The target was a response regulatory domain-containing protein from Geomonas.

Target sequence: METSNRESGSLSLLLVEDDAEACTLVARALSMKFRQIRLLTAENGALGLELYQEHRPDIVLTDIKMPVMDGITMAGKIRELHDHAVICVLSAYCDAQEYRKQAEGLDVCHFLPKPVDYSTLFAAIDDCIATVAKRWS

Starting antibody Fv, numbered sequentially along each chain: VH: QVQLVQSGSEVKKPGASVTVSCKASGYTFTSYYMHWVRQAPGQGLEWIGWIDPEDEETNYGQKFEDRVSMTRETSISTAYMELRSLRSDDTAVYYCLTFIILEGTFSAYWGQGTLVTVSS VL: DIQMTQSPSTLSASVGDRVTITCRASQTVDDFLAWYQQKPGKAPNILIYKASNLVNGVPARFSGGGSGTEFTLTISGLQPDDFATYYCQQGKDGRLTFGQGTKVEIK

The two are predicted to dock like this:
Amino acid sequence: METSNRESGSLSLLLVEDDAEACTLVARALSMKFRQIRLLTAENGALGLELYQEHRPDIVLTDIKMPVMDGITMAGKIRELHDHAVICVLSAYCDAQEYRKQAEGLDVCHFLPKPVDYSTLFAAIDDCIATVAKRWS
Amino acid sequence: QVQLVQSGSEVKKPGASVTVSCKASGYTFTSYYMHWVRQAPGQGLEWIGWIDPEDEETNYGQKFEDRVSMTRETSISTAYMELRSLRSDDTAVYYCLTFIILEGTFSAYWGQGTLVTVSS
Amino acid sequence: DIQMTQSPSTLSASVGDRVTITCRASQTVDDFLAWYQQKPGKAPNILIYKASNLVNGVPARFSGGGSGTEFTLTISGLQPDDFATYYCQQGKDGRLTFGQGTKVEIK
């Protein structure tokens, strides 16, 4: 679940990705780029929601299509828990238009088409970090 | 190095206006709110409001809503706070303040303060 | 807006003492609470954010506690450098409110 031993109270990010190899690669990239960020991982939206309820991560980064509970359903439930949650979604390009409309109703901070390169991902995470700072203040 | 540098002290008469500037460096100016806070001599801290430098959205404290205007100039990374219809009880040190997350850690940065004295 | 009340207004303590300052909110602010130290003639410096998170570079003798409506700042082993005024600040919903301050005087 948690992939980094960071100081308590550091900014935290929940990565929800059902492909274990992709999850590992993205988690490592995020940990190397944002060394002070506490990273949590989940393999579907149901587990992601459980981690959100338990840990209240500052940022949620989720794939959309996942077994058990998809990322849009999870994001909707998280928004009901915390109106100001900072959520970014990743979407395959073939269904991006339909999911973008649903994501707009949830005030998703970023909607990123896959495949996403690391520079685009890191820029989006930097913007999520700024949003967290704004909402925390 | 994050730094907020404010304009110099001002002496004003009642009824006048004052504008205090705050020049930011060391971070992405448009990504974080700029707050303004004041402190009357011997008194505590009082929040005036914030501006989002990206789009100039503002949120003002109820006490100041009718008298304050916040603006910014992104090309020089500078925020401005104008307080109108000054009264003697507006005499205070005025601070700019921003909250930033750098490398996953939160901090707050304050300008050095600008003394505004309102006297007849 | 949410009112923040600190106690005590002033306290006197000796080097080495354990000092606790309390901050009470008029309604829940969850963990959106920060603590600041201010020395005469200077801008405040943040010590604690999110109620209990120590800002980098702040001495470990400072700690924060509480949630919801009641919060504490504790200084364990007071040092001469800790003579200052301390403020709590809530930031829920992006609108800030400060407590009235607590002046800590070194005997």

Nothing was measured in the laboratory; every structure and outcome was a computed prediction.

The first variant combined heavy D52S and E54R with light G94R. Heavy D52 had formed a salt bridge with target K134, heavy E54 had no stable contact, and light G94 had grazed target S137. The set was flagged as probably neutral for predicted affinity, so the starting design remained the current lead. Heavy R54 paired with target D127, while heavy S52 and light R94 made no lasting contact. One salt bridge may have compensated for the other.

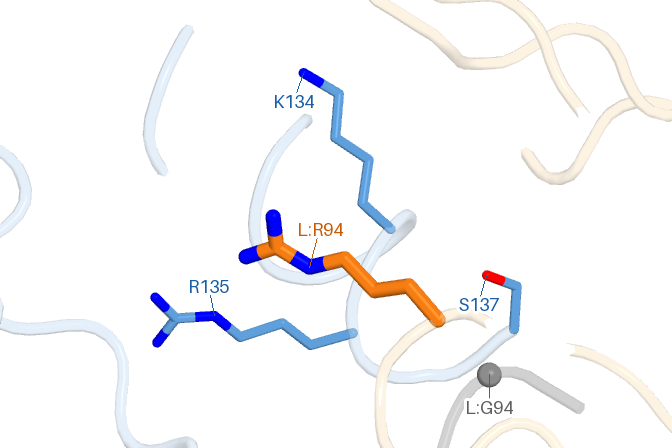
Light G94R is shown with target K134, R135 and S137, with the old side chain gray, the new one orange and the target residues blue. Throughout, dashed lines are the polar contacts of just the one model drawn; a bond that most other predictions lack is treated as absent in the text.

Heavy I101M was paired with light D93N. Heavy I101 had rested against target L11, I129, V132 and A133, and light D93 had brushed target H84. The model predicted a weaker interface than in the current lead. Heavy M101 kept the other contacts but lost target A133, and light N93 disengaged. Branched isoleucine may have fitted this hydrophobic patch better than flexible methionine, although the substitutions were not separated.

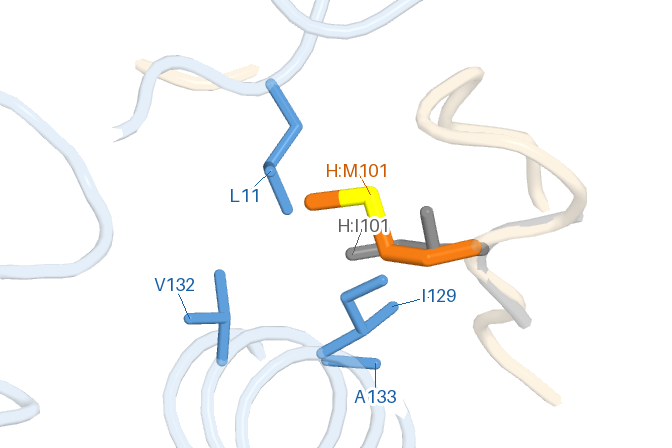
Heavy I101M is shown with target L11, I129, V132 and A133.

Heavy D52Y and light F32Y replaced the partners of target K134 and W136, respectively. Compared with the current lead, the variant's predicted binding was judged worse. The salt bridge disappeared, and light Y32 lay against target R135 instead of W136. Either change could have been responsible, and this time no new charge pair replaced the lost one.

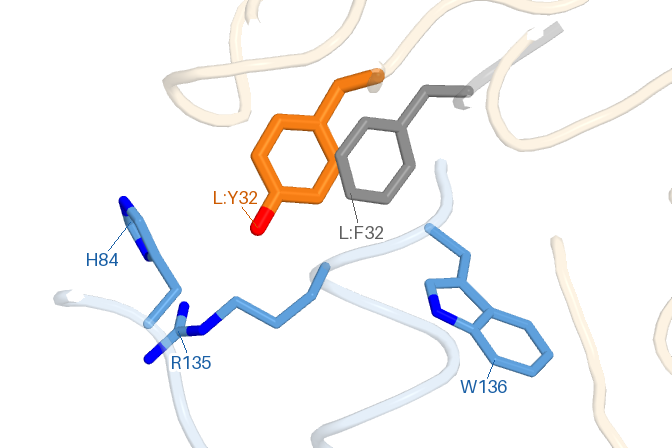
Light F32Y is shown with target H84, R135 and W136.

Heavy D52N, F99Y and F106V altered residues that had contacted target K134, S137 and W136, respectively. This binder was predicted to hold the target less well than the current lead. Heavy N52 only grazed target K134, heavy Y99 stayed on target S137, and heavy V106 moved to target G9, forming a backbone hydrogen bond. Further backbone bonds appeared elsewhere, but apparently did not offset losing the salt bridge and the aromatic packing on target W136.

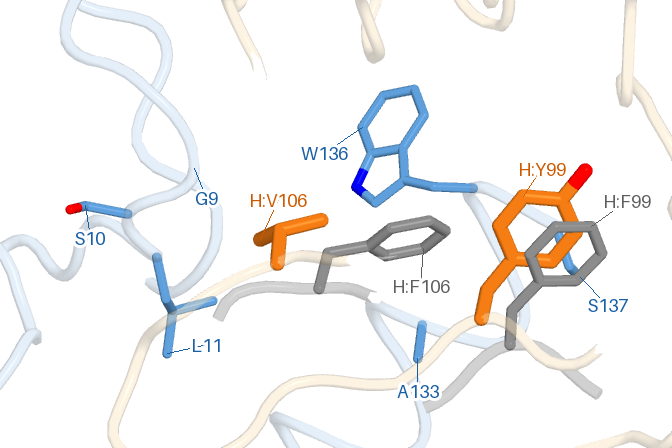
Heavy F99Y and F106V are shown with target G9, S10, L11, A133, W136 and S137.

Heavy Y32L was combined with light K50A and G94N. Heavy Y32 had covered target A130 and A133, light K50 had paired with target D58 and leaned on W136, and light G94 had skimmed target S137. With these substitutions, recognition was expected to deteriorate. Heavy L32 retained only target A130, light A50 retained only target W136, and light N94 made glancing contacts. Reduced helix coverage and the missing salt bridge were both plausible causes.

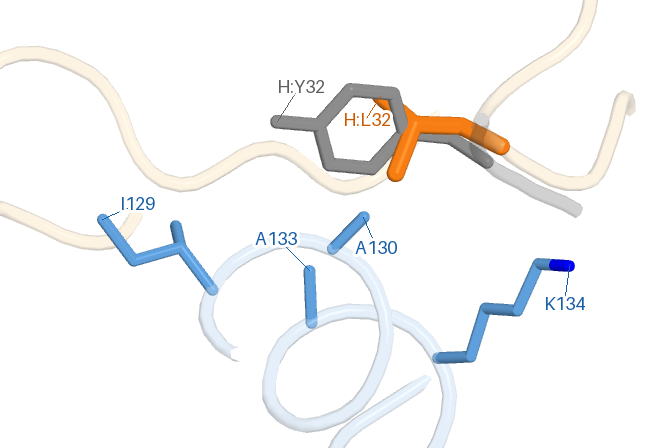
Heavy Y32L is shown with target I129, A130, A133 and K134.

Heavy I100V and light K92R changed two residues without stable target contacts. The pair was flagged for a predicted affinity gain and became the current lead. Heavy V100 still made no lasting contact, whereas light R92 formed a salt bridge with target D83 and a backbone hydrogen bond to H84. Arginine's long reach and broad charged group offered the likelier explanation, despite light D30 now lying near the like-charged target D83. An indirect contribution from heavy V100 was not excluded.

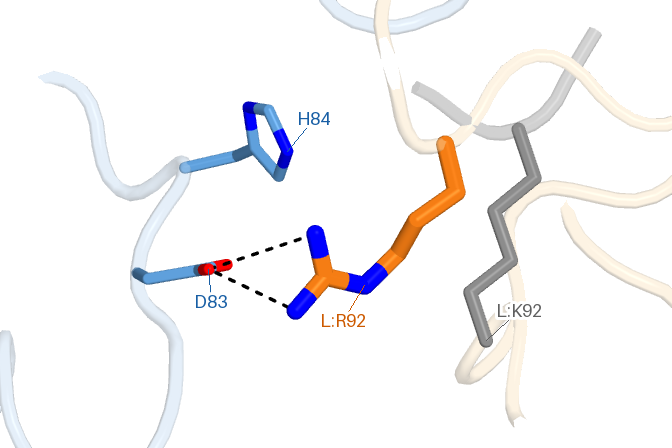
Light K92R is shown with target D83 and H84.

Heavy H35Y, E103L and F106I came next. The old residues had, respectively, grazed target S137, rested on Q36 and packed against W136. The model predicted a much weaker interface. Heavy Y35 hydrogen-bonded to target S137 and heavy L103 made a backbone bond with target Q36, but heavy I106 left target W136 for a faint contact with G9. Light R92 also lost its bond to target H84. As with valine, a nonaromatic residue at heavy 106 failed to engage the tryptophan, which may have contributed.

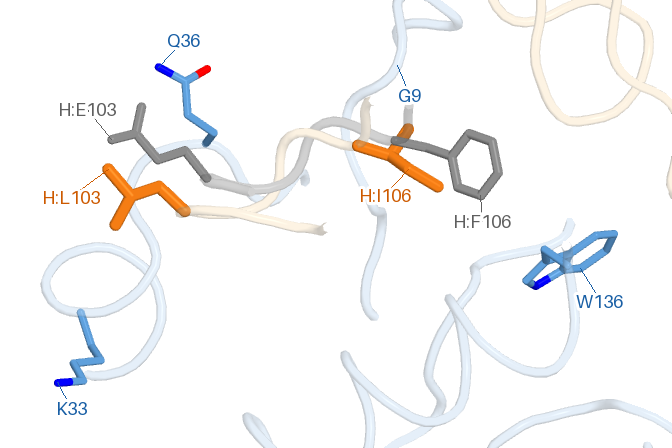
Heavy E103L and F106I are shown with target G9, K33, Q36 and W136.

Heavy E103G and G104L changed neighbors that had, respectively, rested on target Q36 and shared a backbone hydrogen bond with target L11. Predicted binding was judged about equivalent to that of the current lead, which was retained. Heavy L104 kept the backbone bond and added packing against target L11, F34, Q36 and I37, while heavy G103 scarcely reached target Q36. The added burial may have been canceled by lost contact or greater flexibility at heavy 103.

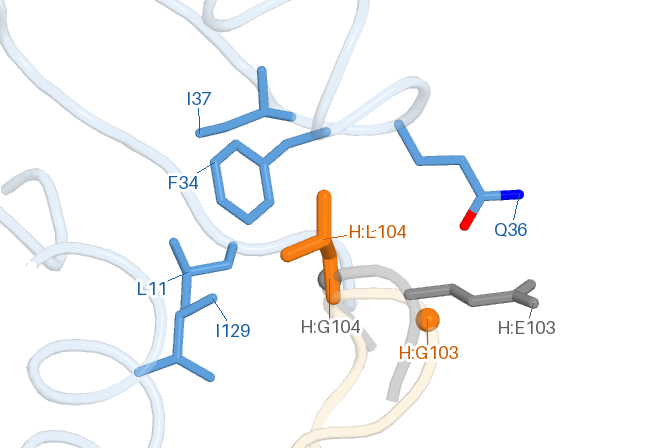
Heavy G104L and E103G are shown with target L11, F34, Q36, I37 and I129.

Light G91P and R92Q replaced a glycine that had brushed target R135 and S137 and the arginine that had engaged target D83 and H84. The resulting binder was predicted to attach less well than the current lead. Light P91 settled against target W136 and S137, but light Q92 had no stable partner. Neutral glutamine could not preserve the salt bridge, a likely cost, although proline may also have constrained the loop.

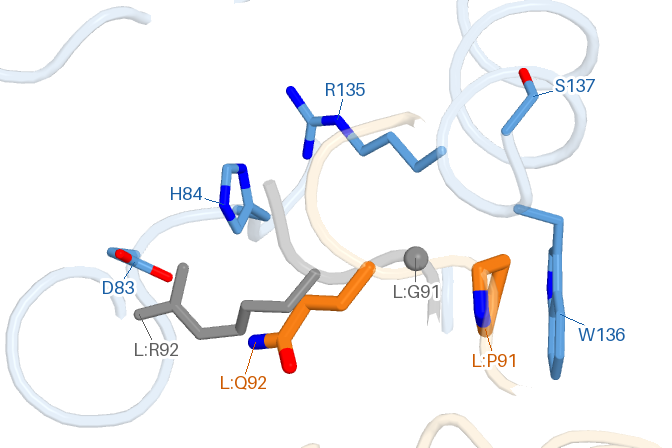
Light G91P and R92Q are shown with target D83, H84, R135, W136 and S137.

Light L54D and N56Y were tested together. Both old residues had skimmed target S8, and the leucine had also skimmed target G9. With these substitutions, recognition was expected to continue essentially unaltered, and the current lead stood. Light D54 kept the same faint contacts and light Y56 made no stable ones, suggesting that these peripheral side chains contributed little.

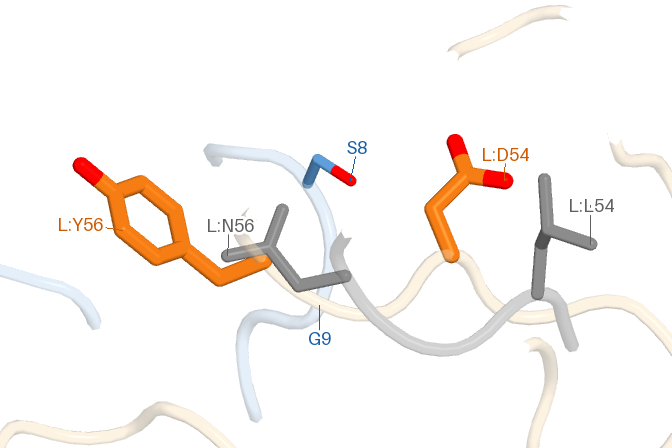
Light L54D and N56Y are shown with target S8 and G9.

Heavy G104L was then paired with light F32L. Heavy G104 had bonded to the backbone of target L11, and light F32 in the current lead had contacted target H82, H84, R135 and W136. The variant was flagged for a predicted gain in affinity and became the current lead. Heavy L104 again kept the backbone bond and covered target L11, F34, Q36 and I37. Light L32 retained target H84 and W136, and packing on that tryptophan passed from light Y49 and K50 to heavy F99 and light A34. Filling the largely hydrophobic patch probably helped, but G104L had been neutral alongside heavy E103G, so retaining heavy E103 or shrinking light 32 may also have mattered.

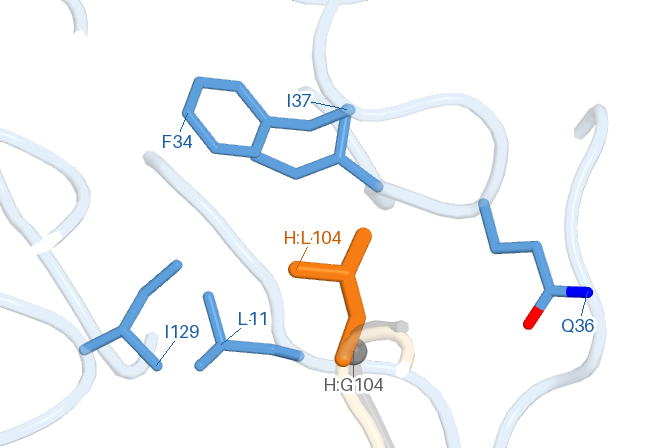
Heavy G104L is shown with target L11, F34, Q36, I37 and I129.

Heavy F106Y was combined with light N53V and G91S. Heavy F106 had rested on target W136, light N53 had no stable contact by this stage, and light G91 had grazed target R135 and W136. The model predicted a stronger interface, making this the current lead. Heavy Y106 spanned target A133 and W136, while light S91 hydrogen-bonded to the backbone of target W136 and touched S137. Light V53 only brushed target S8 and G9, and light Y49 and K50 returned to the tryptophan. Broader aromatic packing and the new hydrogen bond could each have contributed.

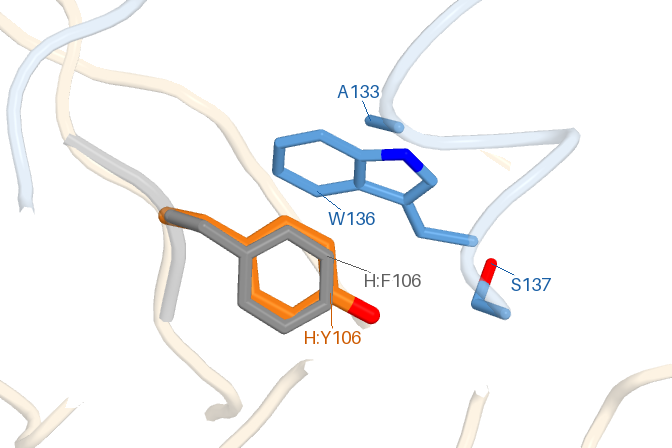
Heavy F106Y is shown with target A133, W136 and S137.

Heavy F99Y and light L54V replaced a ring lying against target S137 and a leucine that no longer made a stable contact. Predicted binding was judged comparable to that of the current lead, and neither substitution was kept. Heavy Y99 stayed on target S137, suggesting that the hydroxyl was tolerated. Light V54 reached target R6, and nearby light-chain residues hydrogen-bonded to target R6 and E7. The contacts did not explain why these additions brought no gain.

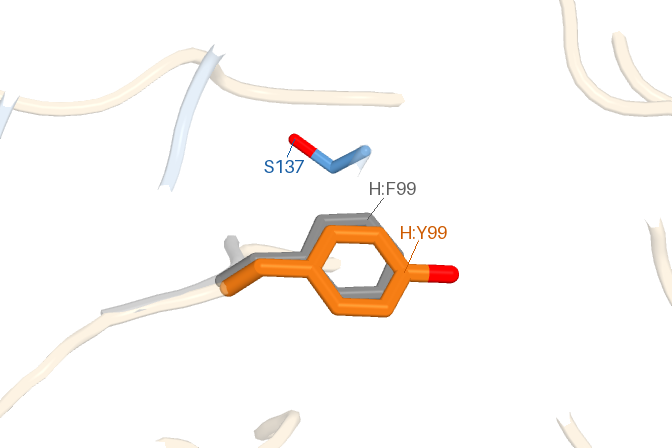
Heavy F99Y is shown with target S137.

Heavy L104F was paired with light S91T. Heavy L104 had bonded to the backbone of target L11 and covered F34, Q36 and I37; light S91 had bonded to the backbone of target W136 and touched S137. This binder was predicted to hold the target far less well than the current lead. Heavy F104 gained packing on target L11 and I129 but lost Q36. Light T91 bonded to the backbone of target S137 instead, and heavy Y106 lost target A133. Extra bulk at either site may have disturbed the fit, though the contacts did not account for so large a decline.

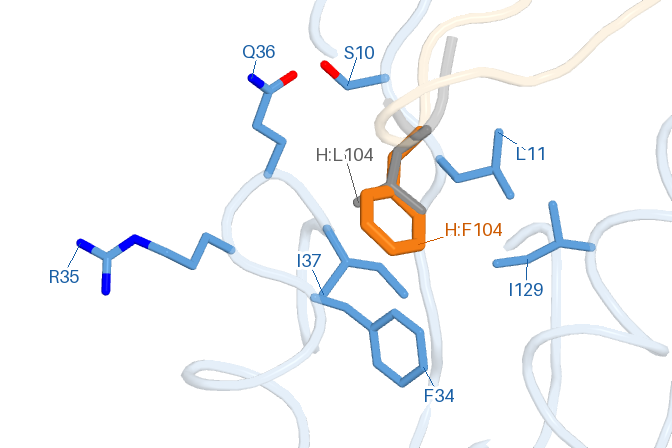
Heavy L104F is shown with target S10, L11, F34, R35, Q36, I37 and I129.

Heavy Y32T and I101G changed the tyrosine on target A130 and A133 and the isoleucine on target L11, I129, V132 and A133. With both substitutions, recognition was expected to deteriorate sharply. The model could not place the binder reliably, so no new contacts could be assigned. Shrinking both side chains probably removed much of the packing against the target helix.

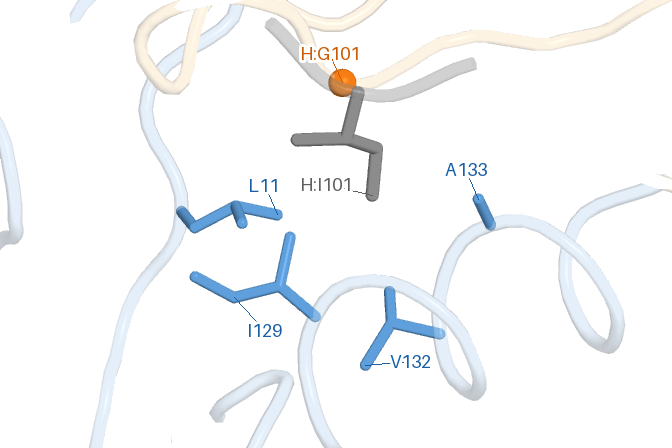
Heavy I101G is shown with target L11, I129, V132 and A133.

Heavy Y32G and light S91Y replaced the same tyrosine on target A130 and A133 and the serine engaging target W136 and S137. The pair was flagged for a large predicted affinity loss. The binder shifted on the target: heavy G32 merely grazed target K134, and light Y91 lay against target W136 without the hydrogen bond. Light L32 and K50 left that tryptophan, although new contacts formed, including a salt bridge from heavy E54 to target K134. Lost helix packing, crowding at light 91, or both may have driven the shift.

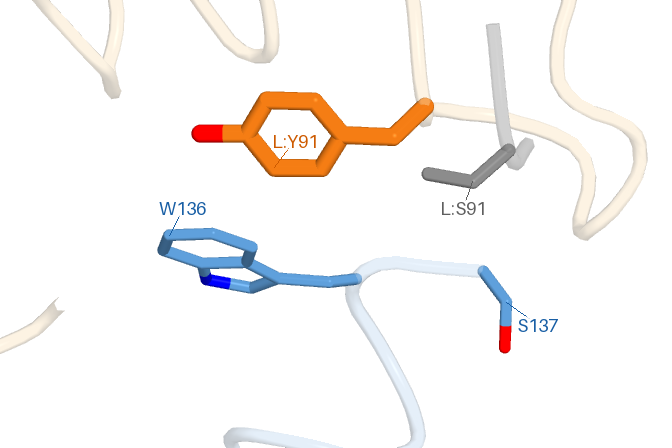
Light S91Y is shown with target W136 and S137.

The best design overall carried heavy I100V, G104L and F106Y with light F32L, N53V, G91S and K92R. It was predicted to bind far better than the starting design, and its interface was modelled with confidence.

Final sequence: VH: QVQLVQSGSEVKKPGASVTVSCKASGYTFTSYYMHWVRQAPGQGLEWIGWIDPEDEETNYGQKFEDRVSMTRETSISTAYMELRSLRSDDTAVYYCLTFVILELTYSAYWGQGTLVTVSS VL: DIQMTQSPSTLSASVGDRVTITCRASQTVDDLLAWYQQKPGKAPNILIYKASVLVNGVPARFSGGGSGTEFTLTISGLQPDDFATYYCQQSRDGRLTFGQGTKVEIK

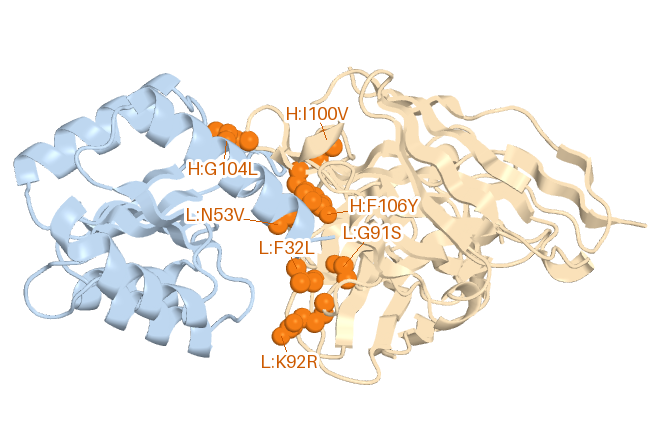
The final complex is shown with the target pale blue, the binder pale orange and the side chains that differ from the start as orange spheres.

Taken together, the predictions favored hydrophobic coverage of the target's C-terminal helix and adjacent loops: tyrosine at heavy 32 on target A130 and A133, isoleucine at heavy 101 on target L11, I129, V132 and A133, and leucine at heavy 104 on target F34, Q36 and I37, with its backbone bonded to target L11. Target W136 was best enclosed by an aromatic residue at heavy 106, tyrosine in the best design, together with light L32, Y49 and K50. A small serine at light 91 bonded to the tryptophan's backbone, and an aromatic ring at heavy 99 covered target S137. Around this core, the favored charge pairs were heavy D52 with target K134, light K50 with target D58, and light R92 with target D83.

The predictions disfavored shrinking heavy 32, replacing heavy I101, removing the ring at heavy 106, enlarging heavy 104 beyond leucine or light 91 beyond serine, and breaking salt bridges without replacement. Because every variant carried several substitutions, these preferences for individual positions remained inferences.